The target was the Asp23/Gls24 family envelope stress response protein from Saccharopolyspora.

Target sequence: MPEQPSASELSDRVLAHPSVVRLHGGAFGEITSLFPGYRVVGVRWPDDETVEIGVVLRLDQPVRTTVAELRDALTEELVGDIRVDVQVSDVETADDSPESA

Starting minibinder sequence: SEEDENARVLRIKEVAREVAAEYRDEYGTEETQNEIVEELREELGVDVELVPAREIREDEEERVGLEFRIPLPDNNYFYYYFPLKR

Predicted structure:
């Protein structure tokens, strides 16, 4: 099998994007990589040719732009023809104020 | 900076929240699921679909809700979770 980046490495790459607020494991926690003794939230390989990522995005640019940038970033690190499926599970405004209460 | 596109995504989130509030006291029967899909499609003008249930270890036992996949431009999707009564 081709050697791929770990789920943790992919998770770190997704979090590096400035428009990603956080990873998201899906409404049922289904986008999670499970290993003995630990887990990676928001990254999953449903098969050998597809990786799923779940995210919460900041609306500081169009969602389509952020998704395309994430796909490009991951494709640079993946080996071979891997489909990158991005699940946007929430969005937040691009408010510069960390607290609005 | 396409503020109209992001405003549309926020509107989608708000409409989904309003529809979810309308059904929050309902059970997730097939009839209710179909009603929600039809209402979301009508309100949003896009082909909303119910996401099939998938199992995972983390807190999976008492998930009594529905997840809907809402199309965005350029083959992207917004996923919205509807909590329903158990």
């Amino acid at each position: 099998m081709p050697e791929q980046p770990s789920a943790s490495e992919l998770s770190d790459r997704v979090l590096a994007h400035p428009s990603v607020v956080r990873l998201h494991g899906g409404a049922f926690g289904e986008i999670t990589s499970l290993f003995p003794g630990y887990r990676v939230v928001g990254v999953r390989w449903p098969d050998d040719e597809t990786v799923e990522i779940g995210v919460v995005l900041r609306l500081d640019q169009p969602v389509r732009t952020t998704v395309a940038e994430l796909r490009d970033a991951l494709t640079e690190e993946l080996v071979g023809d891997i489909r990158v499926d991005v699940q946007v599970s929430d969005v937040e405004t691009a408010d510069d104020s960390p607290e609005s209460a | 900076s396409e503020e109209d596109e992001n405003a549309r995504v926020l509107r989608i989130k708000e409409v989904a929240r309003e529809v979810a509030a309308e059904y929050r006291d309902e059970y997730g029967t097939e009839e209710t699921q179909n009603e929600i899909v039809e209402e979301l499609r009508e309100e949003l003008g896009v082909d909303v679909e119910l996401v099939p249930a998938r199992e995972i270890r983390e807190d999976e036992e008492e998930r009594v809700g529905l997840e809907f996949r809402i199309p965005l431009p350029d083959n992207n999707y917004f996923y919205y979770y509807f909590p329903l009564k158990r």

All structures here were computed, and every statement about binding rests on their predicted interfaces, not on measurement.

The first variant combined E5Y, E58K and Y79D. In the binder, Glu5 had formed a salt bridge with the target's Arg64, Glu58 had no steady partner, and Tyr79 had rested on the target's Gln87 while hydrogen bonding to Val88, backbone to backbone. Predicted binding fell sharply, and no reliable complex emerged. Aspartate may have suited the paired strand poorly, but the three edits could not be separated.

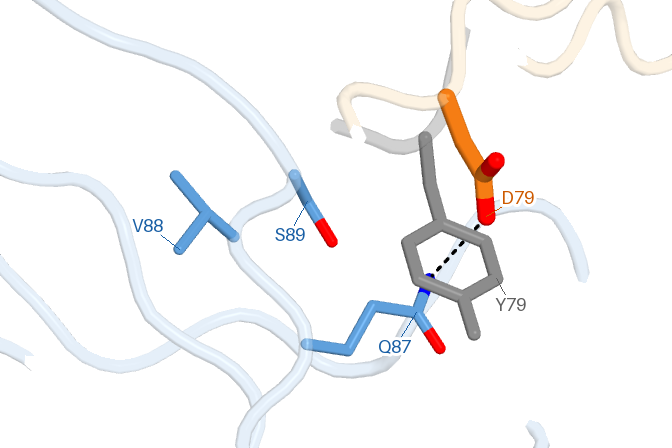
Y79D near the target's Gln87, Val88 and Ser89, with the old side chain gray, the new one orange and target residues blue. Here and below, any dashes link polar atoms that lie close in one sampled model; a bond that most other predictions lack is treated as absent in the text.

I56L and G65F altered neighboring binder strands, where Ile56 had made no lasting contact and Gly65 had only grazed the target's Phe28. The pair was a probable impairment. The binder's placement became uncertain, leaving the cause unclear.

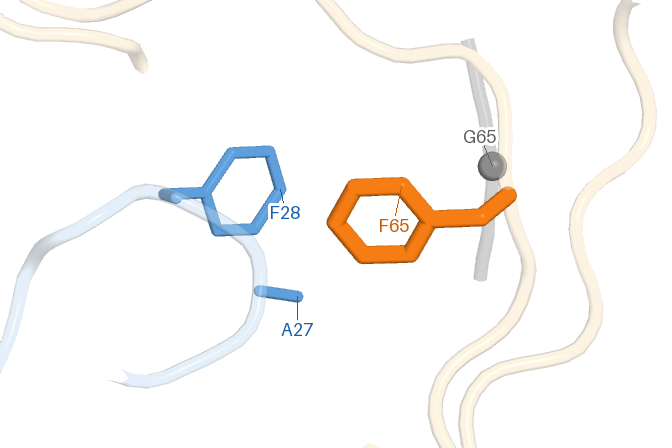
G65F beside the target's Ala27 and Phe28.

E5F, R54Q and R57Y replaced three charged binder residues: Glu5, paired with the target's Arg64; Arg54, without a steady partner; and Arg57, near the target's like-charged Arg39. The complex was expected to form far less readily and had no dependable geometry. Any relief of repulsion was apparently outweighed, perhaps by the cost of a bulky ring at position 5.

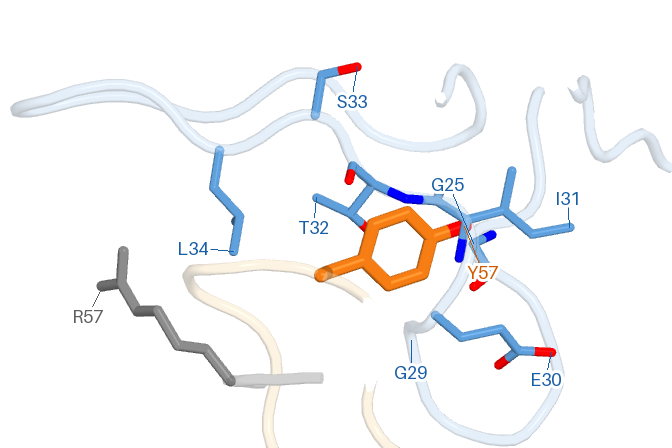
R57Y laid onto the parent's pose, near the target's Gly25 and the stretch from Gly29 to Leu34.

K13Y came with D59E and G65S. The binder's Lys13, on the first helix, had made a salt bridge to the target's Asp90 and a hydrogen bond to the Val91 backbone, while its Asp59 and Gly65 had brushed the target's Phe28. Computed binding dropped steeply, with no trustworthy pose. Tyrosine cannot supply lysine's positive charge, which made K13Y a plausible but unproven cause.

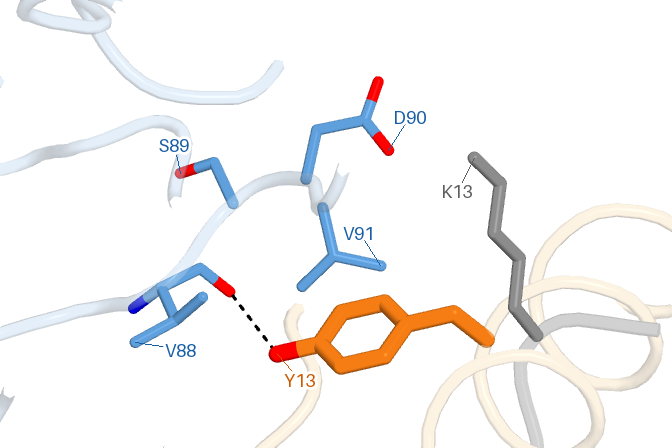
K13Y facing the target's Val88, Ser89, Asp90 and Val91.

Y79H alone changed the binder ring that lay on the target's Gln87. In the prediction it was a wash. His79 kept both that packing and the backbone bond to the target's Val88, suggesting that tyrosine itself was not required. With no gain, the parent sequence was retained.

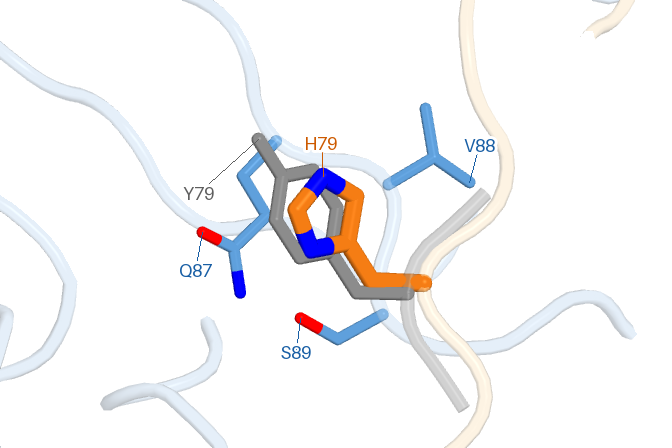
Y79H alongside the target's Gln87, Val88 and Ser89.

R63W and N76R were tried together. The binder's Arg63 had bonded to the backbone of the target's Ala27 and leaned on Phe28, and its Asn76 had touched the target's Val67. This variant was predicted to associate much less readily and could not be placed with confidence. Tryptophan may have lost the backbone bond, and the new arginine may have been repelled by the target's Arg64 and Arg71.

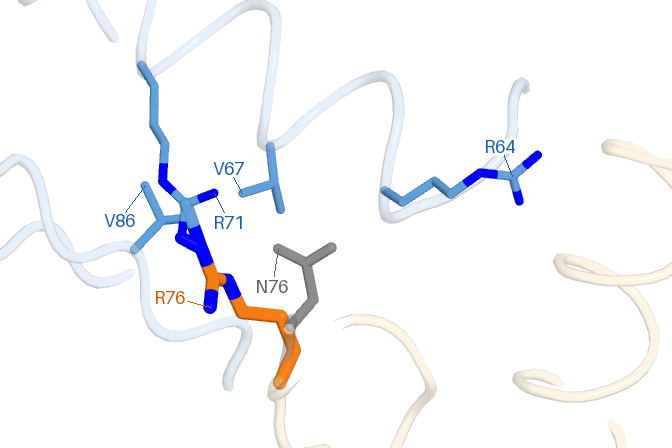
N76R among the target's Arg64, Val67, Arg71 and Val86.

R63Q changed the same binder arginine, this time with L72G at a strand residue that had lightly touched the target's Val63. Modelled binding went down, and the pose was unresolved. Glutamine has a shorter reach than arginine, and glycine tends to destabilize strands, so either could have contributed.

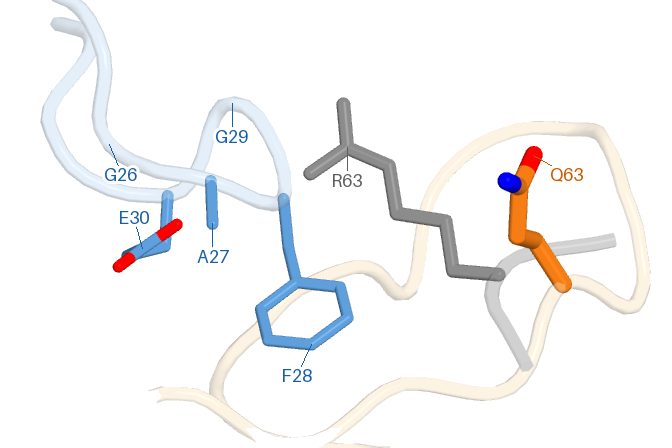
R63Q laid onto the parent's pose, by the target's loop from Gly26 to Glu30.

G65L put a side chain on the binder's second strand, where glycine had scarcely reached the target's Phe28. It was a probable improvement. Leu65 packed against the target's Ala27 and Phe28, and the pose shifted: the binder's Arg54 met Phe28, and its Tyr81 gained packing and a hydrogen bond with the target's His24. Leucine likely filled empty space beside a nonpolar loop surface. This variant became the parent sequence.

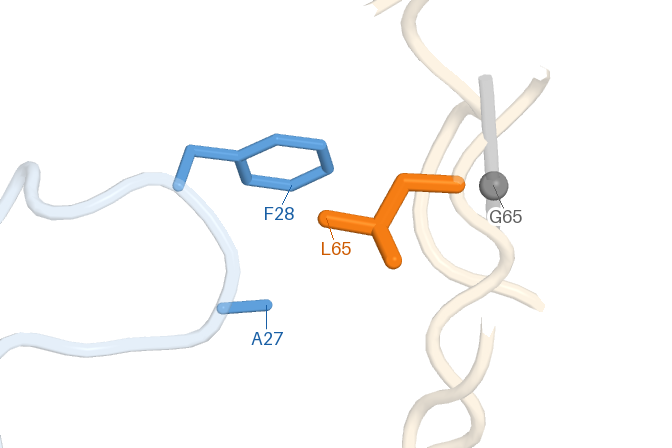
G65L next to the target's Ala27 and Phe28.

F68I changed a residue on that same binder strand with no steady target contact. The complex was expected to form much less readily, and no credible arrangement was found. Interface contacts did not explain this; the phenylalanine may have supported the binder's own fold.

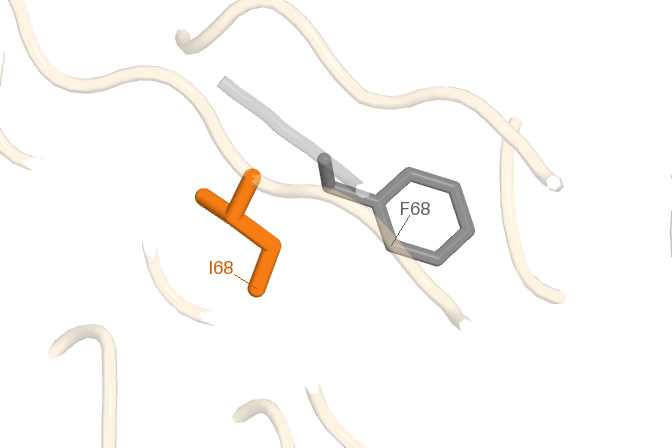
F68I, with no target residue close enough to be drawn.

L72T placed a smaller, more polar side chain where the binder's leucine had just reached the target's Val63. Predicted binding declined severely, and the binder had no settled position. So marginal a contact hardly accounted for the loss. Since glycine here had also appeared in a weaker variant, leucine may have been needed for internal packing.

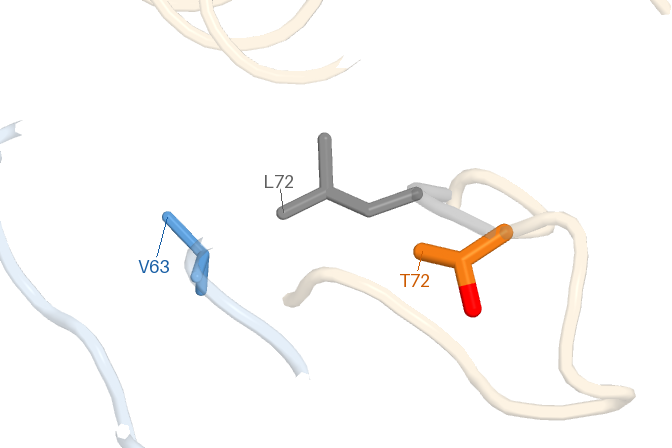
L72T near the target's Val63.

V9A, P52A and R54E followed. The binder's Val9 had packed on the target's Val63 and Val91, while its Pro52 had skimmed the target's Phe28 and its Arg54 had lain against that ring. Together the edits were a probable improvement. Ala9 touched the target's Leu59, and binder residues Ala52, Glu54 and Ile56 all packed on Phe28. The binder's Glu5 and Leu72 gained packing on the target's Pro62 and Val63, respectively, though its Asn6 lost a bond to the Gln61 backbone. A snugger fit around Phe28 may have helped, but no edit could be credited alone. All three entered the parent sequence.

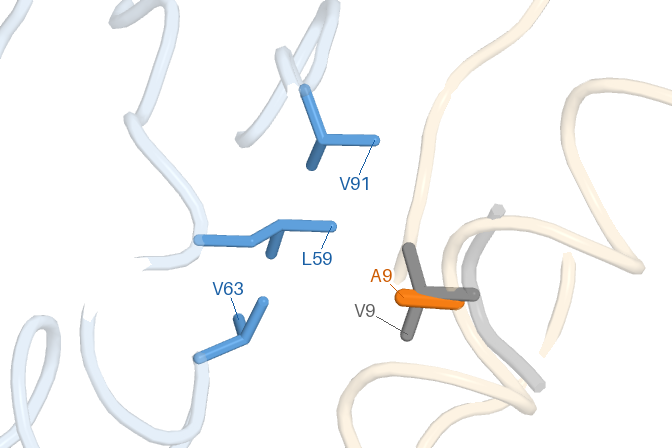
V9A among the target's Leu59, Val63 and Val91.

The next variant carried E2D, L65F and Y77K. The binder's Glu2 had packed on the target's Pro62, Leu65 on Ala27 and Phe28, and Tyr77 only faintly on Val88. The complex was predicted to form far less readily. Asp2 added a salt bridge to the target's Arg64, and Lys77 still only grazed Val88, but Phe65 lost Ala27. Along the binder's helix, Asn6 traded its backbone bond with the target's Leu59 for bonds to Gln61 and Val63, and Ala9 left Leu59. Phenylalanine may have fitted the loop less well than leucine; the extra salt bridge did not rescue the variant.

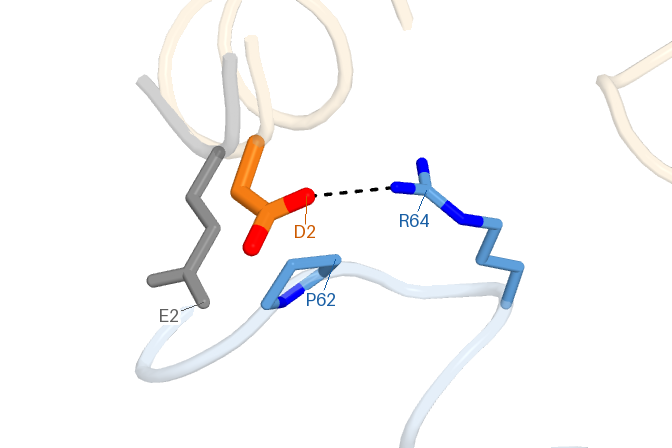
E2D close to the target's Pro62 and Arg64.

N6Q lengthened by one methylene the binder side chain that had packed on the target's Leu59 and bonded to its backbone. Computed binding plunged, and no convincing complex remained. Because the amide group was preserved, the likely problem was reach: hydrogen bonds to a backbone demand precise spacing.

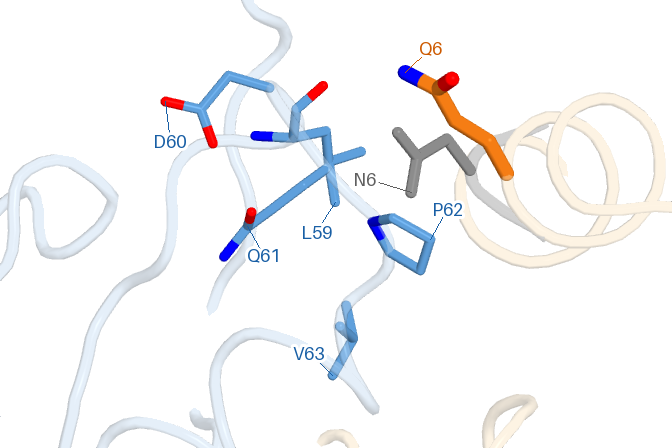
N6Q laid onto the parent's pose, by the target's segment from Leu59 to Val63.

E5G and N76L were then combined. The binder's Glu5 had packed on the target's Pro62 and Arg64, forming a salt bridge with the latter, and its Asn76 had only skirted Arg64, Val67 and Arg71. The prediction was a large improvement. Gly5 made no steady contact, whereas Leu76 settled on the target's helix at Val63, Arg64 and Val67. The binder's Asn6 exchanged its Leu59 bond for bonds to the target's Gln61 and Val63 backbones and packed on Pro62, while its Ala9 and Leu72 lost contacts. Leucine plausibly suited the two valines, and glycine may have made room. The salt bridge was evidently dispensable in this pairing, which passed into the parent sequence.

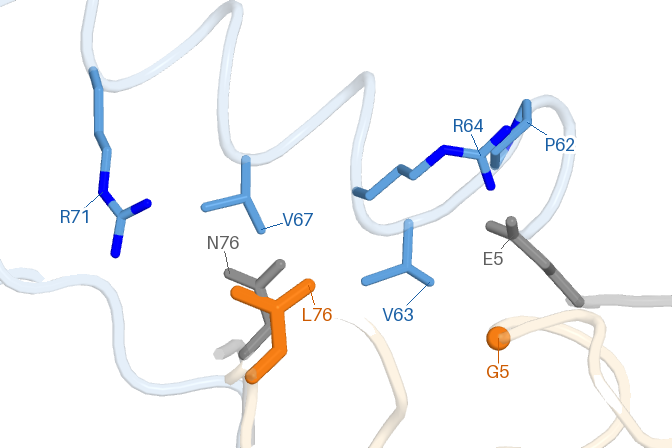
N76L and E5G around the target's Pro62, Val63, Arg64, Val67 and Arg71.

E2A and E30P changed binder residues that had no steady contacts in this parent, and Y79H revisited the ring on the target's Gln87. The complex was expected to form about as readily as before. Ala2 touched the target's Pro62, Pro30 remained uninvolved, and His79 preserved tyrosine's contacts, while the binder's Glu67 lost a hydrogen bond to Gln87. These small changes may have offset one another, and none was kept.

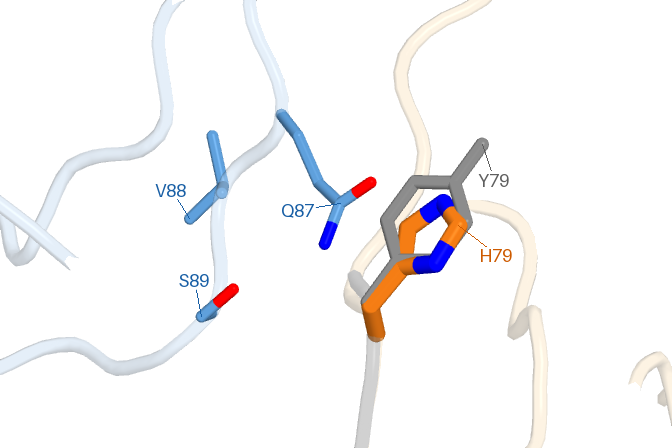
Y79H beside the target's Gln87, Val88 and Ser89.

L10H, Y77A and Y81F came together. The binder's Leu10 had packed on the target's Leu59 and Thr93, Tyr77 had brushed Val88, and Tyr81 had lain on His24 and Ala27, hydrogen bonding to the histidine. Predicted binding fell a long way, and the pose was indeterminate. A polar ring at a nonpolar contact, a truncated strand residue and a missing hydroxyl were all possible causes.

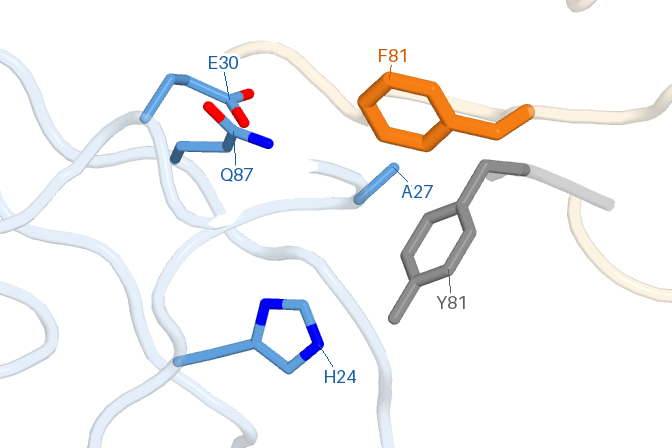
Y81F near the target's His24, Ala27, Glu30 and Gln87.

Another variant joined N6L, K13H and Y79H. The binder's Asn6 had bonded to the target's Gln61 and Val63 backbones, Lys13 to Asp90 and Val91, and Tyr79 to Val88. The set was a probable severe impairment, without a reliable pose. Since Y79H had been tolerated twice, suspicion fell on the helix edits: leucine's side chain cannot hydrogen bond, and histidine is shorter than lysine and mostly uncharged.

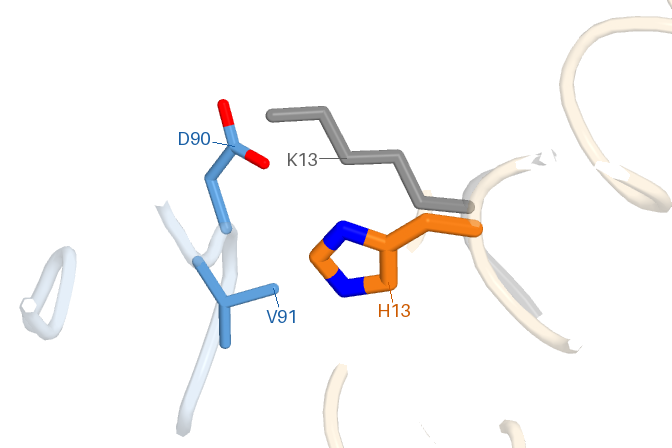
K13H laid onto the parent's pose, opposite the target's Asp90 and Val91.

A9I, L65M and L76F exchanged three nonpolar binder residues. Ala9 had touched the target's Val91, Leu65 its Ala27 and Phe28, and Leu76 its Val63, Arg64 and Val67. The complex was predicted to form much less readily. Ile9 added Val63, but Met65 lost Ala27, and Phe76 lay on Val63 and Val88, abandoning Arg64 and Val67. Shape seemed to matter beyond hydrophobicity, though the edits were not isolated.

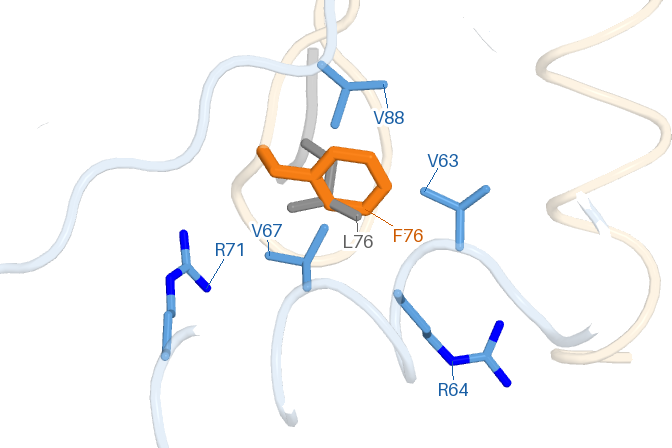
L76F among the target's Val63, Arg64, Val67, Arg71 and Val88.

The best design overall carried E5G, V9A, P52A, R54E, G65L and N76L. Its interface was confidently modelled, and its predicted binding far exceeded that of the starting design.

Final sequence: SEEDGNARALRIKEVAREVAAEYRDEYGTEETQNEIVEELREELGVDVELVAAEEIREDEEERVLLEFRIPLPDNLYFYYYFPLKR

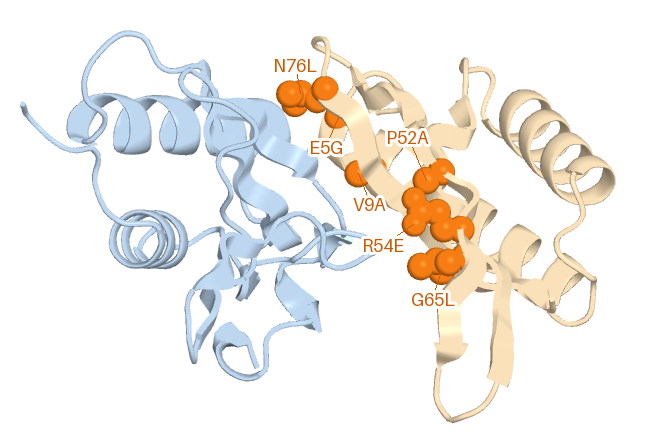
The whole final complex, with the target pale blue, the binder pale orange and side chains that differ from the start as orange spheres.

For this target, the predictions favored well-fitted nonpolar side chains at two patches. Binder Leu65 covered the target's Ala27 and Phe28, with binder positions 52, 54 and 56 also meeting that ring, and binder Leu76 covered the target's Val63, Arg64 and Val67. On the binder's helix, they favored Asn6 for bonding to the target's backbone, Leu10 against Leu59 and Thr93, and Lys13 opposite Asp90, with small residues at positions 5 and 9. On its third strand, Phe78 lay on the target's Asp90 and Val91, either tyrosine or histidine at 79 maintained the pairing with Val88, and Tyr81 bonded to His24.

The clearest edits to avoid, each tested alone, were lengthening the binder's Asn6 and replacing its Phe68 with isoleucine or Leu72 with threonine, although those two residues had little or no target contact. Less certainly, because the edits came in groups, the predictions disfavored aromatic rings at binder positions 5, 65 and 76, and the loss of Lys13 or Arg63.